Biochemist: A histidine on the target lies where two binder helices meet it. The target is YtrA, an HTH-type transcriptional repressor from Actinomycetota, possibly just one domain of it.

Its sequence is: MLIRIDTNSSVPLFEQITSALRRAIADGSLPGGSPLPPARELAEGLEVNMHTVLRAYQILCAEDLVNMRRGRGAYVSDNHPDSRALIIEQVQGLVLQAKRLGFNSDEVVELIKGAMA

The starting minibinder, 76 residues long, is: QSEEEKEIEILEDEIKSILEEAEKIVKENDDEENLNLVLFYFEYLESQDIESVEEWEEMLEDVREFYNEILEEIEQ

Structural biologist: That is the target's His51, contacted from binder helices 2 and 3. Every structure and change in binding here is a prediction, not a measurement. Substitutions are always in the binder, and each mutant is built on and compared with the best design so far.

Biochemist: In helix 3, Glu75 has no stable contact with the target. Quick check on p.Glu75Asn: predicted gain, loss, or wash?

Structural biologist: A wash. Asn75 makes no lasting contact either, so the charge there probably matters little.

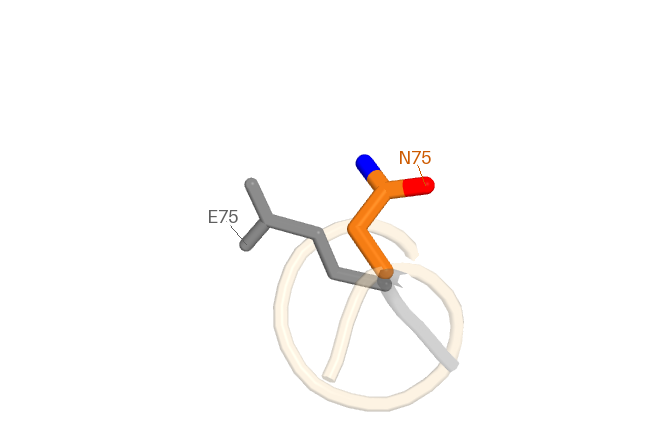
The site of p.Glu75Asn, with the old side chain gray and the new one orange; target residues, blue in these close-ups, are too distant to appear. Here and below, any dashes link polar atoms that lie close in one sampled model; some don't hold up in repeat predictions, and the text doesn't count them.

Biochemist: The binder's loop residue Asp49 rests against the target's Gly71. Does p.Asp49Tyr compromise predicted recognition?

Structural biologist: No, it is essentially unaffected. Tyrosine rests on the same glycine, and the ring finds no further partner. The binder's Tyr44 picks up the target's Met50, to no evident benefit.

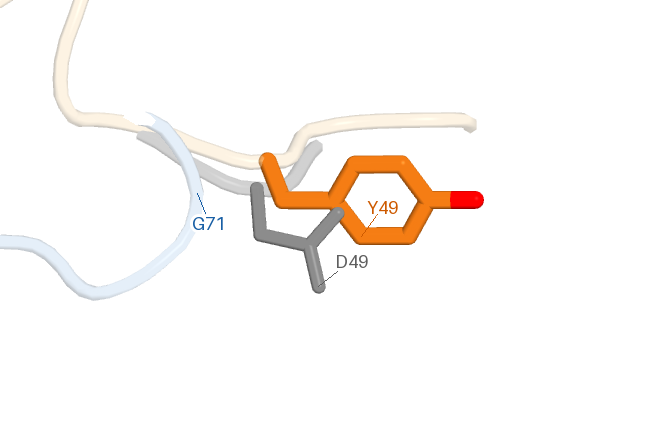
The p.Asp49Tyr substitution beside the target's Gly71.

Biochemist: Asn34 in helix 2 grazes the target's His51, and Glu65 in helix 3 grazes its Asn49. Tighter or looser predicted binding after p.Asn34Tyr with p.Glu65Asp?

Structural biologist: Neither, really. Both new side chains lack a steady partner, but there was presumably little to lose. The target's Met50 trades the binder's Tyr41 for Tyr44 and Met59.

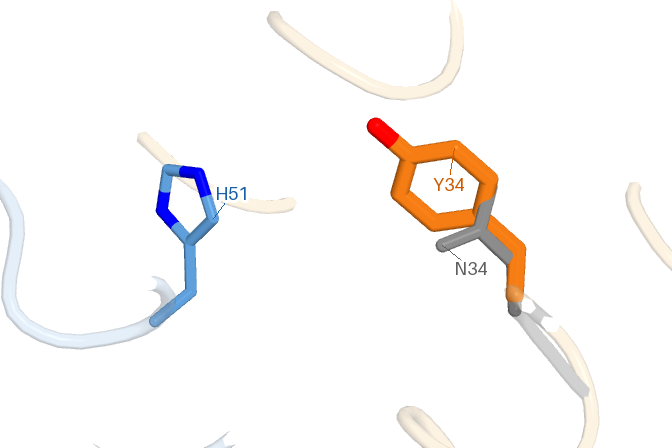
The p.Asn34Tyr substitution near the target's His51.

Biochemist: Phe40 in helix 2 nestles among the target's Leu54, Tyr57, Gln58, Cys61 and Met68. Is p.Phe40Ile a computed gain, loss, or wash?

Structural biologist: A large loss, and the binder can no longer be placed reliably. Isoleucine is hydrophobic too, but shorter and branched near the backbone, so it probably cannot cover the patch as the broad, flat ring does.

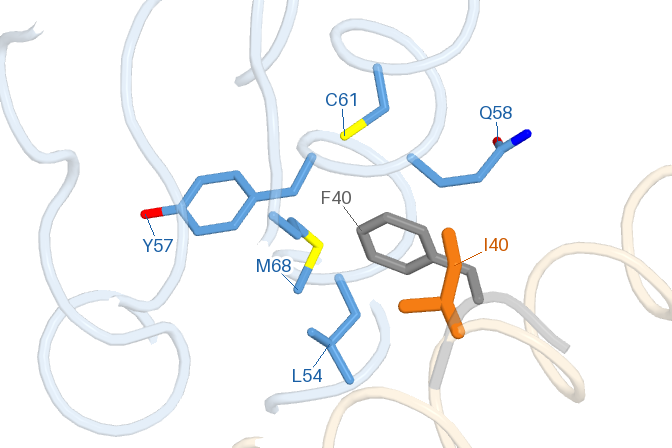
The p.Phe40Ile substitution with the target's Leu54, Tyr57, Gln58, Cys61 and Met68.

Biochemist: Take p.Phe40Met at that same patch, with p.Glu65Asn at the edge of the target's Asn49. Is recognition expected to suffer?

Structural biologist: Yes, severely. Met40 keeps the target's Tyr57, Gln58 and Met68 but misses Leu54 and Cys61, and Asn65 holds nothing. Hydrogen bonds also vanish, from binder Tyr44 to the target's Ala39 backbone and from binder Ser47 to the Arg72 and Gly73 backbone. A flexible chain may seat helix 2 less well than a ring, though the two substitutions aren't separated.

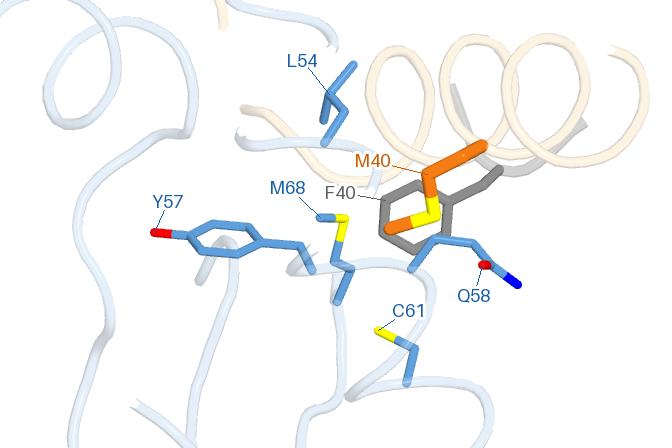
The p.Phe40Met substitution with the target's Leu54, Tyr57, Gln58, Cys61 and Met68.

Biochemist: Glu46 in helix 2 just brushes the target's Arg70 and Gly71. Combine p.Glu46Ser with p.Phe40Thr and p.Glu65Gln: tighter or looser in the model?

Structural biologist: Far looser, with no trustworthy arrangement of the complex to inspect. Small, polar threonine is my suspect, since isoleucine alone at that position has a similar effect, but the other substitutions may contribute.

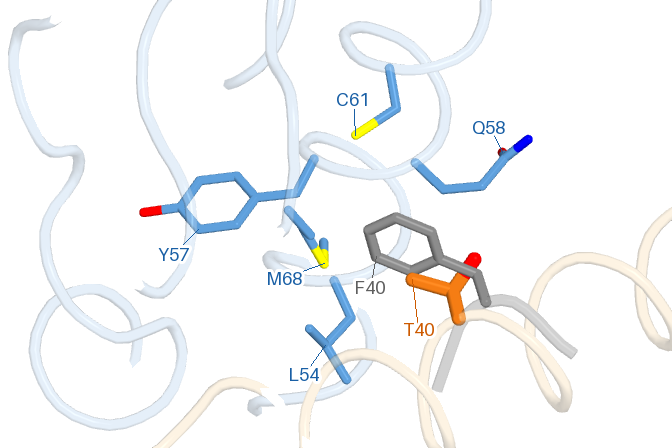
The p.Phe40Thr substitution with the target's Leu54, Tyr57, Gln58, Cys61 and Met68.

Biochemist: The binder's Tyr41 lies on the target's Met50 and Leu54. Its Glu69 hydrogen-bonds to the target's Asn49 and leans on His51. Predicted gain, loss, or wash for p.Tyr41Lys with p.Glu69Phe?

Structural biologist: A loss. Lys41 retains only Leu54, and Phe69 only His51. A new hydrogen bond from binder Asn34 to the target's Arg55 doesn't make up for it. Placing a charge by a hydrophobic surface could be the cost, as could removing a hydrogen-bond acceptor.

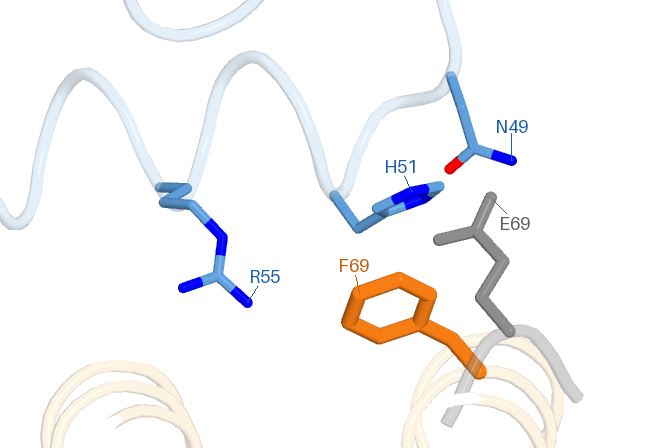
The p.Glu69Phe substitution with the target's Asn49, His51 and Arg55.

Biochemist: Glu58 in helix 3 forms a salt bridge with the target's Arg40, while the binder's Lys27 and Glu54 have no regular partners on the target. Do p.Lys27Arg, p.Glu54Asp and p.Glu58Tyr together compromise modelled recognition?

Structural biologist: No, it improves, and all three carry forward in the best design so far. Tyr58 lies against Arg40, with a hydrogen bond involving backbone, and the target's Met50 again swaps binder Tyr41 for Tyr44 and Met59. Aromatic rings pair well with arginine, which may outweigh the salt bridge. Arg27 and Asp54 make no steady contacts, but nothing isolates the tyrosine's share.

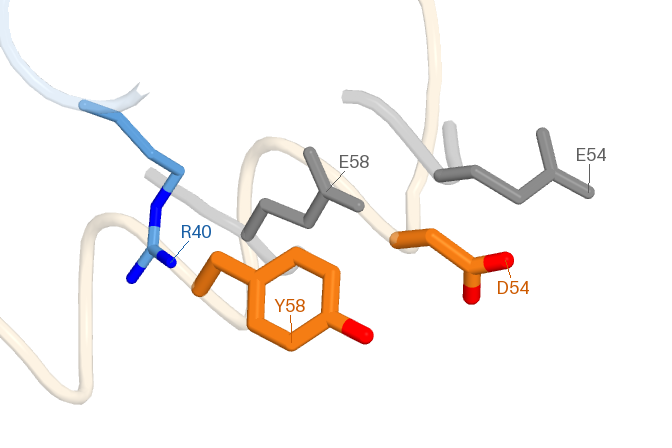
The p.Glu58Tyr and p.Glu54Asp substitutions by the target's Arg40.

Biochemist: Glu43 in helix 2 now sits against the target's Met68. Is binding predicted to tighten or loosen with p.Glu43Arg?

Structural biologist: Neither, so it isn't kept. Arginine also sits against Met68, suggesting that this contact uses the side chain's hydrocarbon stem, whatever the charge at its tip.

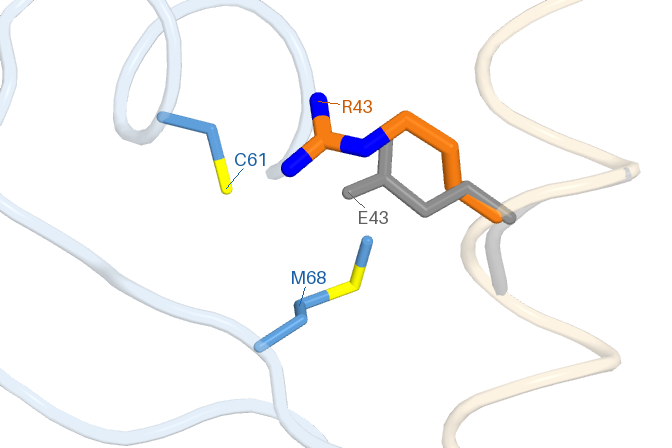
The p.Glu43Arg substitution near the target's Cys61 and Met68.

Biochemist: In the current design, the binder's Glu65 hydrogen-bonds to the target's Asn49. What is the forecast for p.Glu65Ile: gain, loss, or wash?

Structural biologist: A gain, and Ile65 joins the best design so far. It only skims the target's Asn49 and His51, and binder Asp62 loses its salt bridge to the target's Arg40, so the contacts don't explain the result.

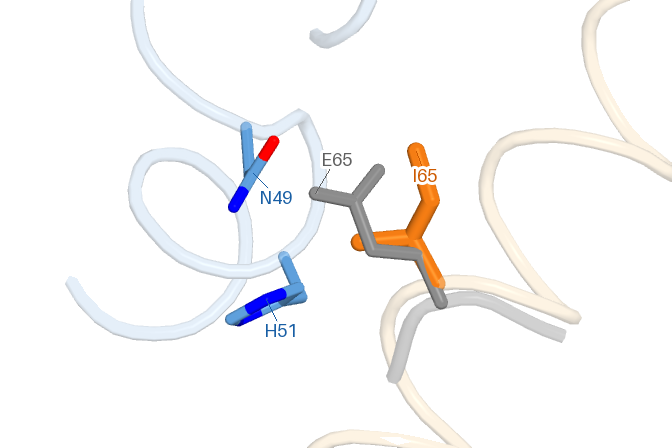
The p.Glu65Ile substitution with the target's Asn49 and His51.

Biochemist: The binder's Glu33, initially salt-bridged to the target's Arg55, now hardly reaches it, and Phe40 still covers its patch. Does p.Glu33Val with p.Phe40Leu weaken predicted recognition?

Structural biologist: Yes, greatly. Val33 remains marginal, while Leu40 keeps the patch except for the target's Cys61. Binder Glu69 also loses its hydrogen bond to the target's Asn49, though some packing appears elsewhere. Valine's part is unknown, but the result fits a need for the ring's size and shape.

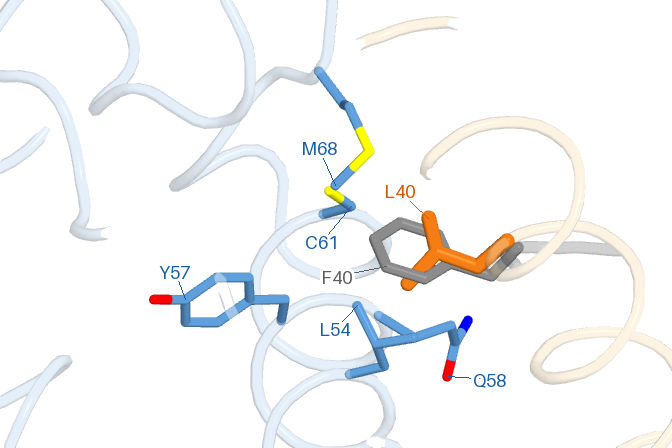
The p.Phe40Leu substitution with the target's Leu54, Tyr57, Gln58, Cys61 and Met68.

Biochemist: Glu7 in helix 1 makes no persistent target contact. Tighter or looser computed binding after p.Glu7Arg?

Structural biologist: Much the same. Arg7 is equally uninvolved, which is probably why reversing the charge does so little.

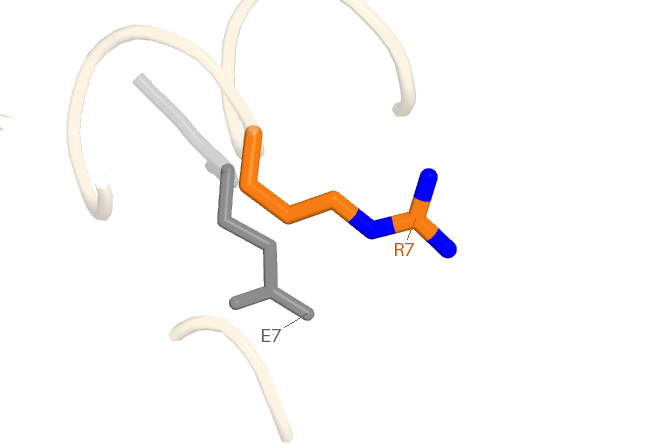
The site of p.Glu7Arg, with no target residue close enough to draw.

Biochemist: The binder's Glu69 now hydrogen-bonds to the target's Asn49 and His51, and Glu43 still meets its Met68. Predicted gain, loss, or wash for p.Glu43Arg with p.Glu69Asp?

Structural biologist: A gain, and both enter the best design so far. Arg43 stays on Met68, and Asp69 bonds only to His51. Binder Asp62 gains a hydrogen bond to the target's Met50 backbone, while binder Tyr58 reaches Met50 and Glu55 reaches the target's Arg40. The shorter acid may let helix 3 settle closer. Arg43 alone was neutral, which points to Asp69, although that comparison predates Ile65.

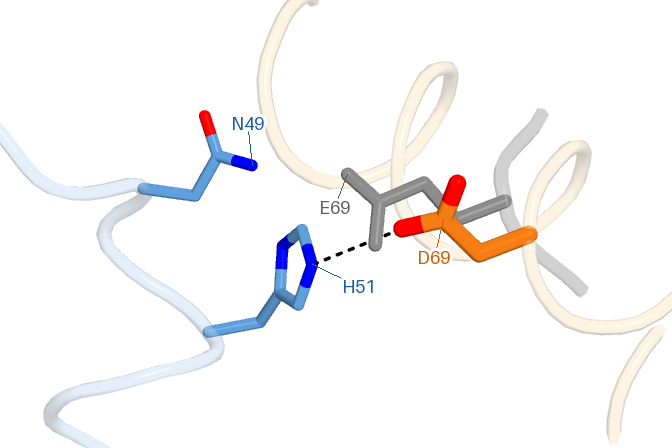
The p.Glu69Asp substitution with the target's Asn49 and His51.

Biochemist: The binder's Asp62 now hydrogen-bonds to the backbone of the target's Met50 and His51, and to the histidine's side chain. Phe66 lies against that histidine too. Do p.Asp62Met and p.Phe66Arg compromise recognition in the model?

Structural biologist: Yes, badly. Met62 touches the target's Met50 and Leu54 but cannot replace those hydrogen bonds, and Arg66 finds no stable partner. Binder Leu37, Tyr44 and Ile65 lose packing as well. Stripping His51 of both polar and aromatic partners is a plausible cause, though I can't divide the blame.

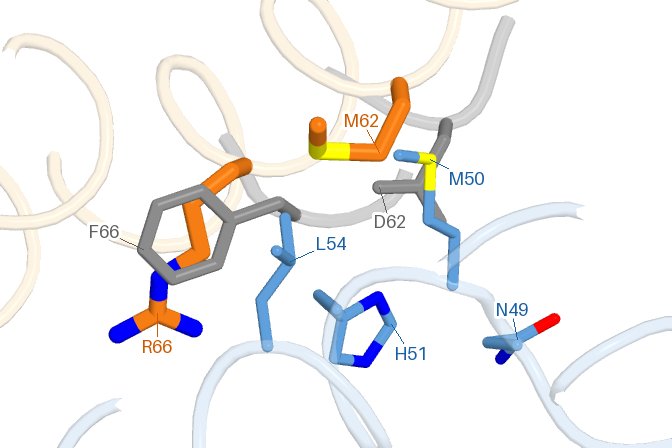
The p.Asp62Met and p.Phe66Arg substitutions with the target's Asn49, Met50, His51 and Leu54.

Biochemist: Binder Glu46 now has a salt bridge to the target's Arg70, Asp54 grazes the target's Arg40, and Phe66 sits on His51. Tighter or looser predicted binding with p.Glu46Pro, p.Asp54Ser and p.Phe66Arg?

Structural biologist: Much looser. Pro46 only brushes the target's Arg70 and Gly71, and neither Ser54 nor Arg66 stays in contact. Binder Asp69 loses its bond to His51, and Tyr44 comes off Met50. Arg66 is shared with the previous mutant, which casts suspicion on it, but proline both removes a salt bridge and may distort helix 2.

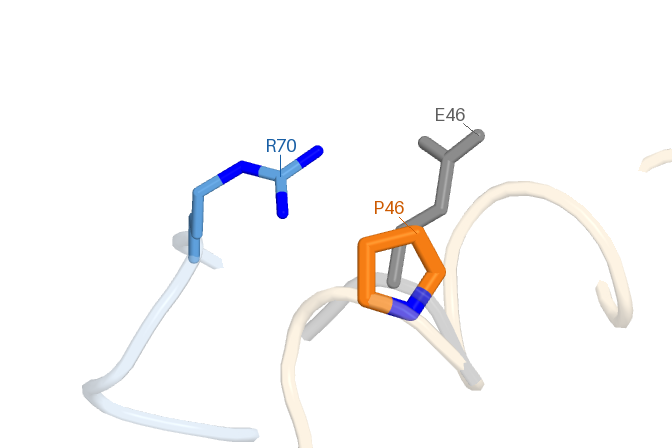
The p.Glu46Pro substitution beside the target's Arg70.

Biochemist: Binder Glu33 is still at the fringe of the target's Arg55, and Asp62 is bonded to its Met50 and His51. Is p.Glu33Asp with p.Asp62Gln an expected gain, loss, or wash?

Structural biologist: A wash, so neither is kept. Gln62 preserves the bond to the Met50 backbone but lets go of His51. Asp33 forms a salt bridge with Arg55, binder Asp54 forms one with the target's Arg40, and Ile65 shifts from His51 to Asn49. Either glutamine is an adequate stand-in or the gains offset its cost.

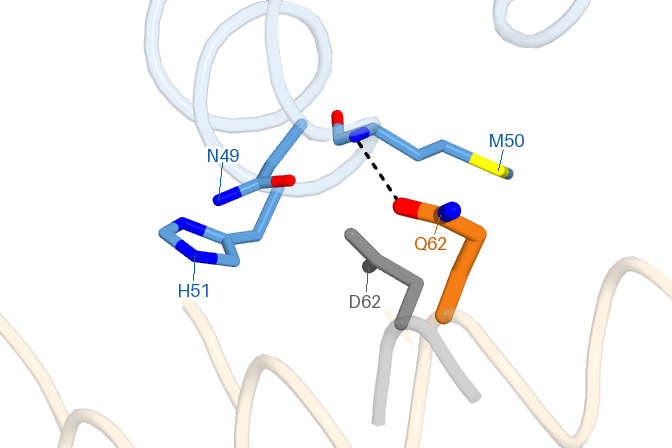
The p.Asp62Gln substitution with the target's Asn49, Met50 and His51.

Biochemist: Which design is best overall?

Structural biologist: The one carrying p.Lys27Arg, p.Glu43Arg, p.Glu54Asp, p.Glu58Tyr, p.Glu65Ile and p.Glu69Asp. It is predicted to bind far better than the start, with a confidently modelled interface.

Its sequence is: QSEEEKEIEILEDEIKSILEEAEKIVRENDDEENLNLVLFYFRYLESQDIESVDEWEYMLEDVRIFYNDILEEIEQ

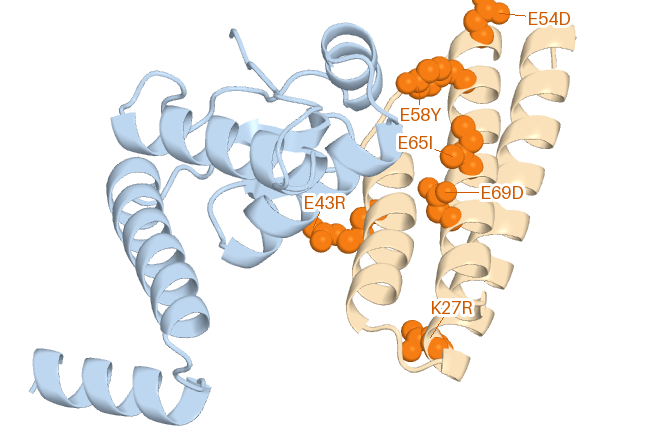
The whole final complex, with the target pale blue, the binder pale orange and side chains that differ from the start shown as orange spheres.

Biochemist: So what does this target want from a binder?

Structural biologist: On helix 2, the predictions favor Phe40, its ring spanning the target's Leu54, Tyr57, Gln58, Cys61 and Met68. Leu37, Tyr41 and Tyr44 add hydrophobic cover around the target's Leu54. Binder Tyr44 and Ser47 hydrogen-bond to target backbone and Glu46 pairs with the target's Arg70, while position 43 accepts a long side chain of either charge.

On helix 3, they favor Tyr58 against the target's Arg40 and Met50, and a hydrogen-bonding side chain at 62 for the Met50 backbone. Around the target's His51, they favor Ile65, an aromatic ring at 66 and a short acid at 69. Several of those preferences rest on combined substitutions.

They argue most firmly against replacing Phe40 with a smaller, nonaromatic side chain. They also discourage Arg66 and, less certainly, Met62, Pro46 and Lys41 paired with Phe69. Changes at positions 7 and 75, away from the target, make little predicted difference.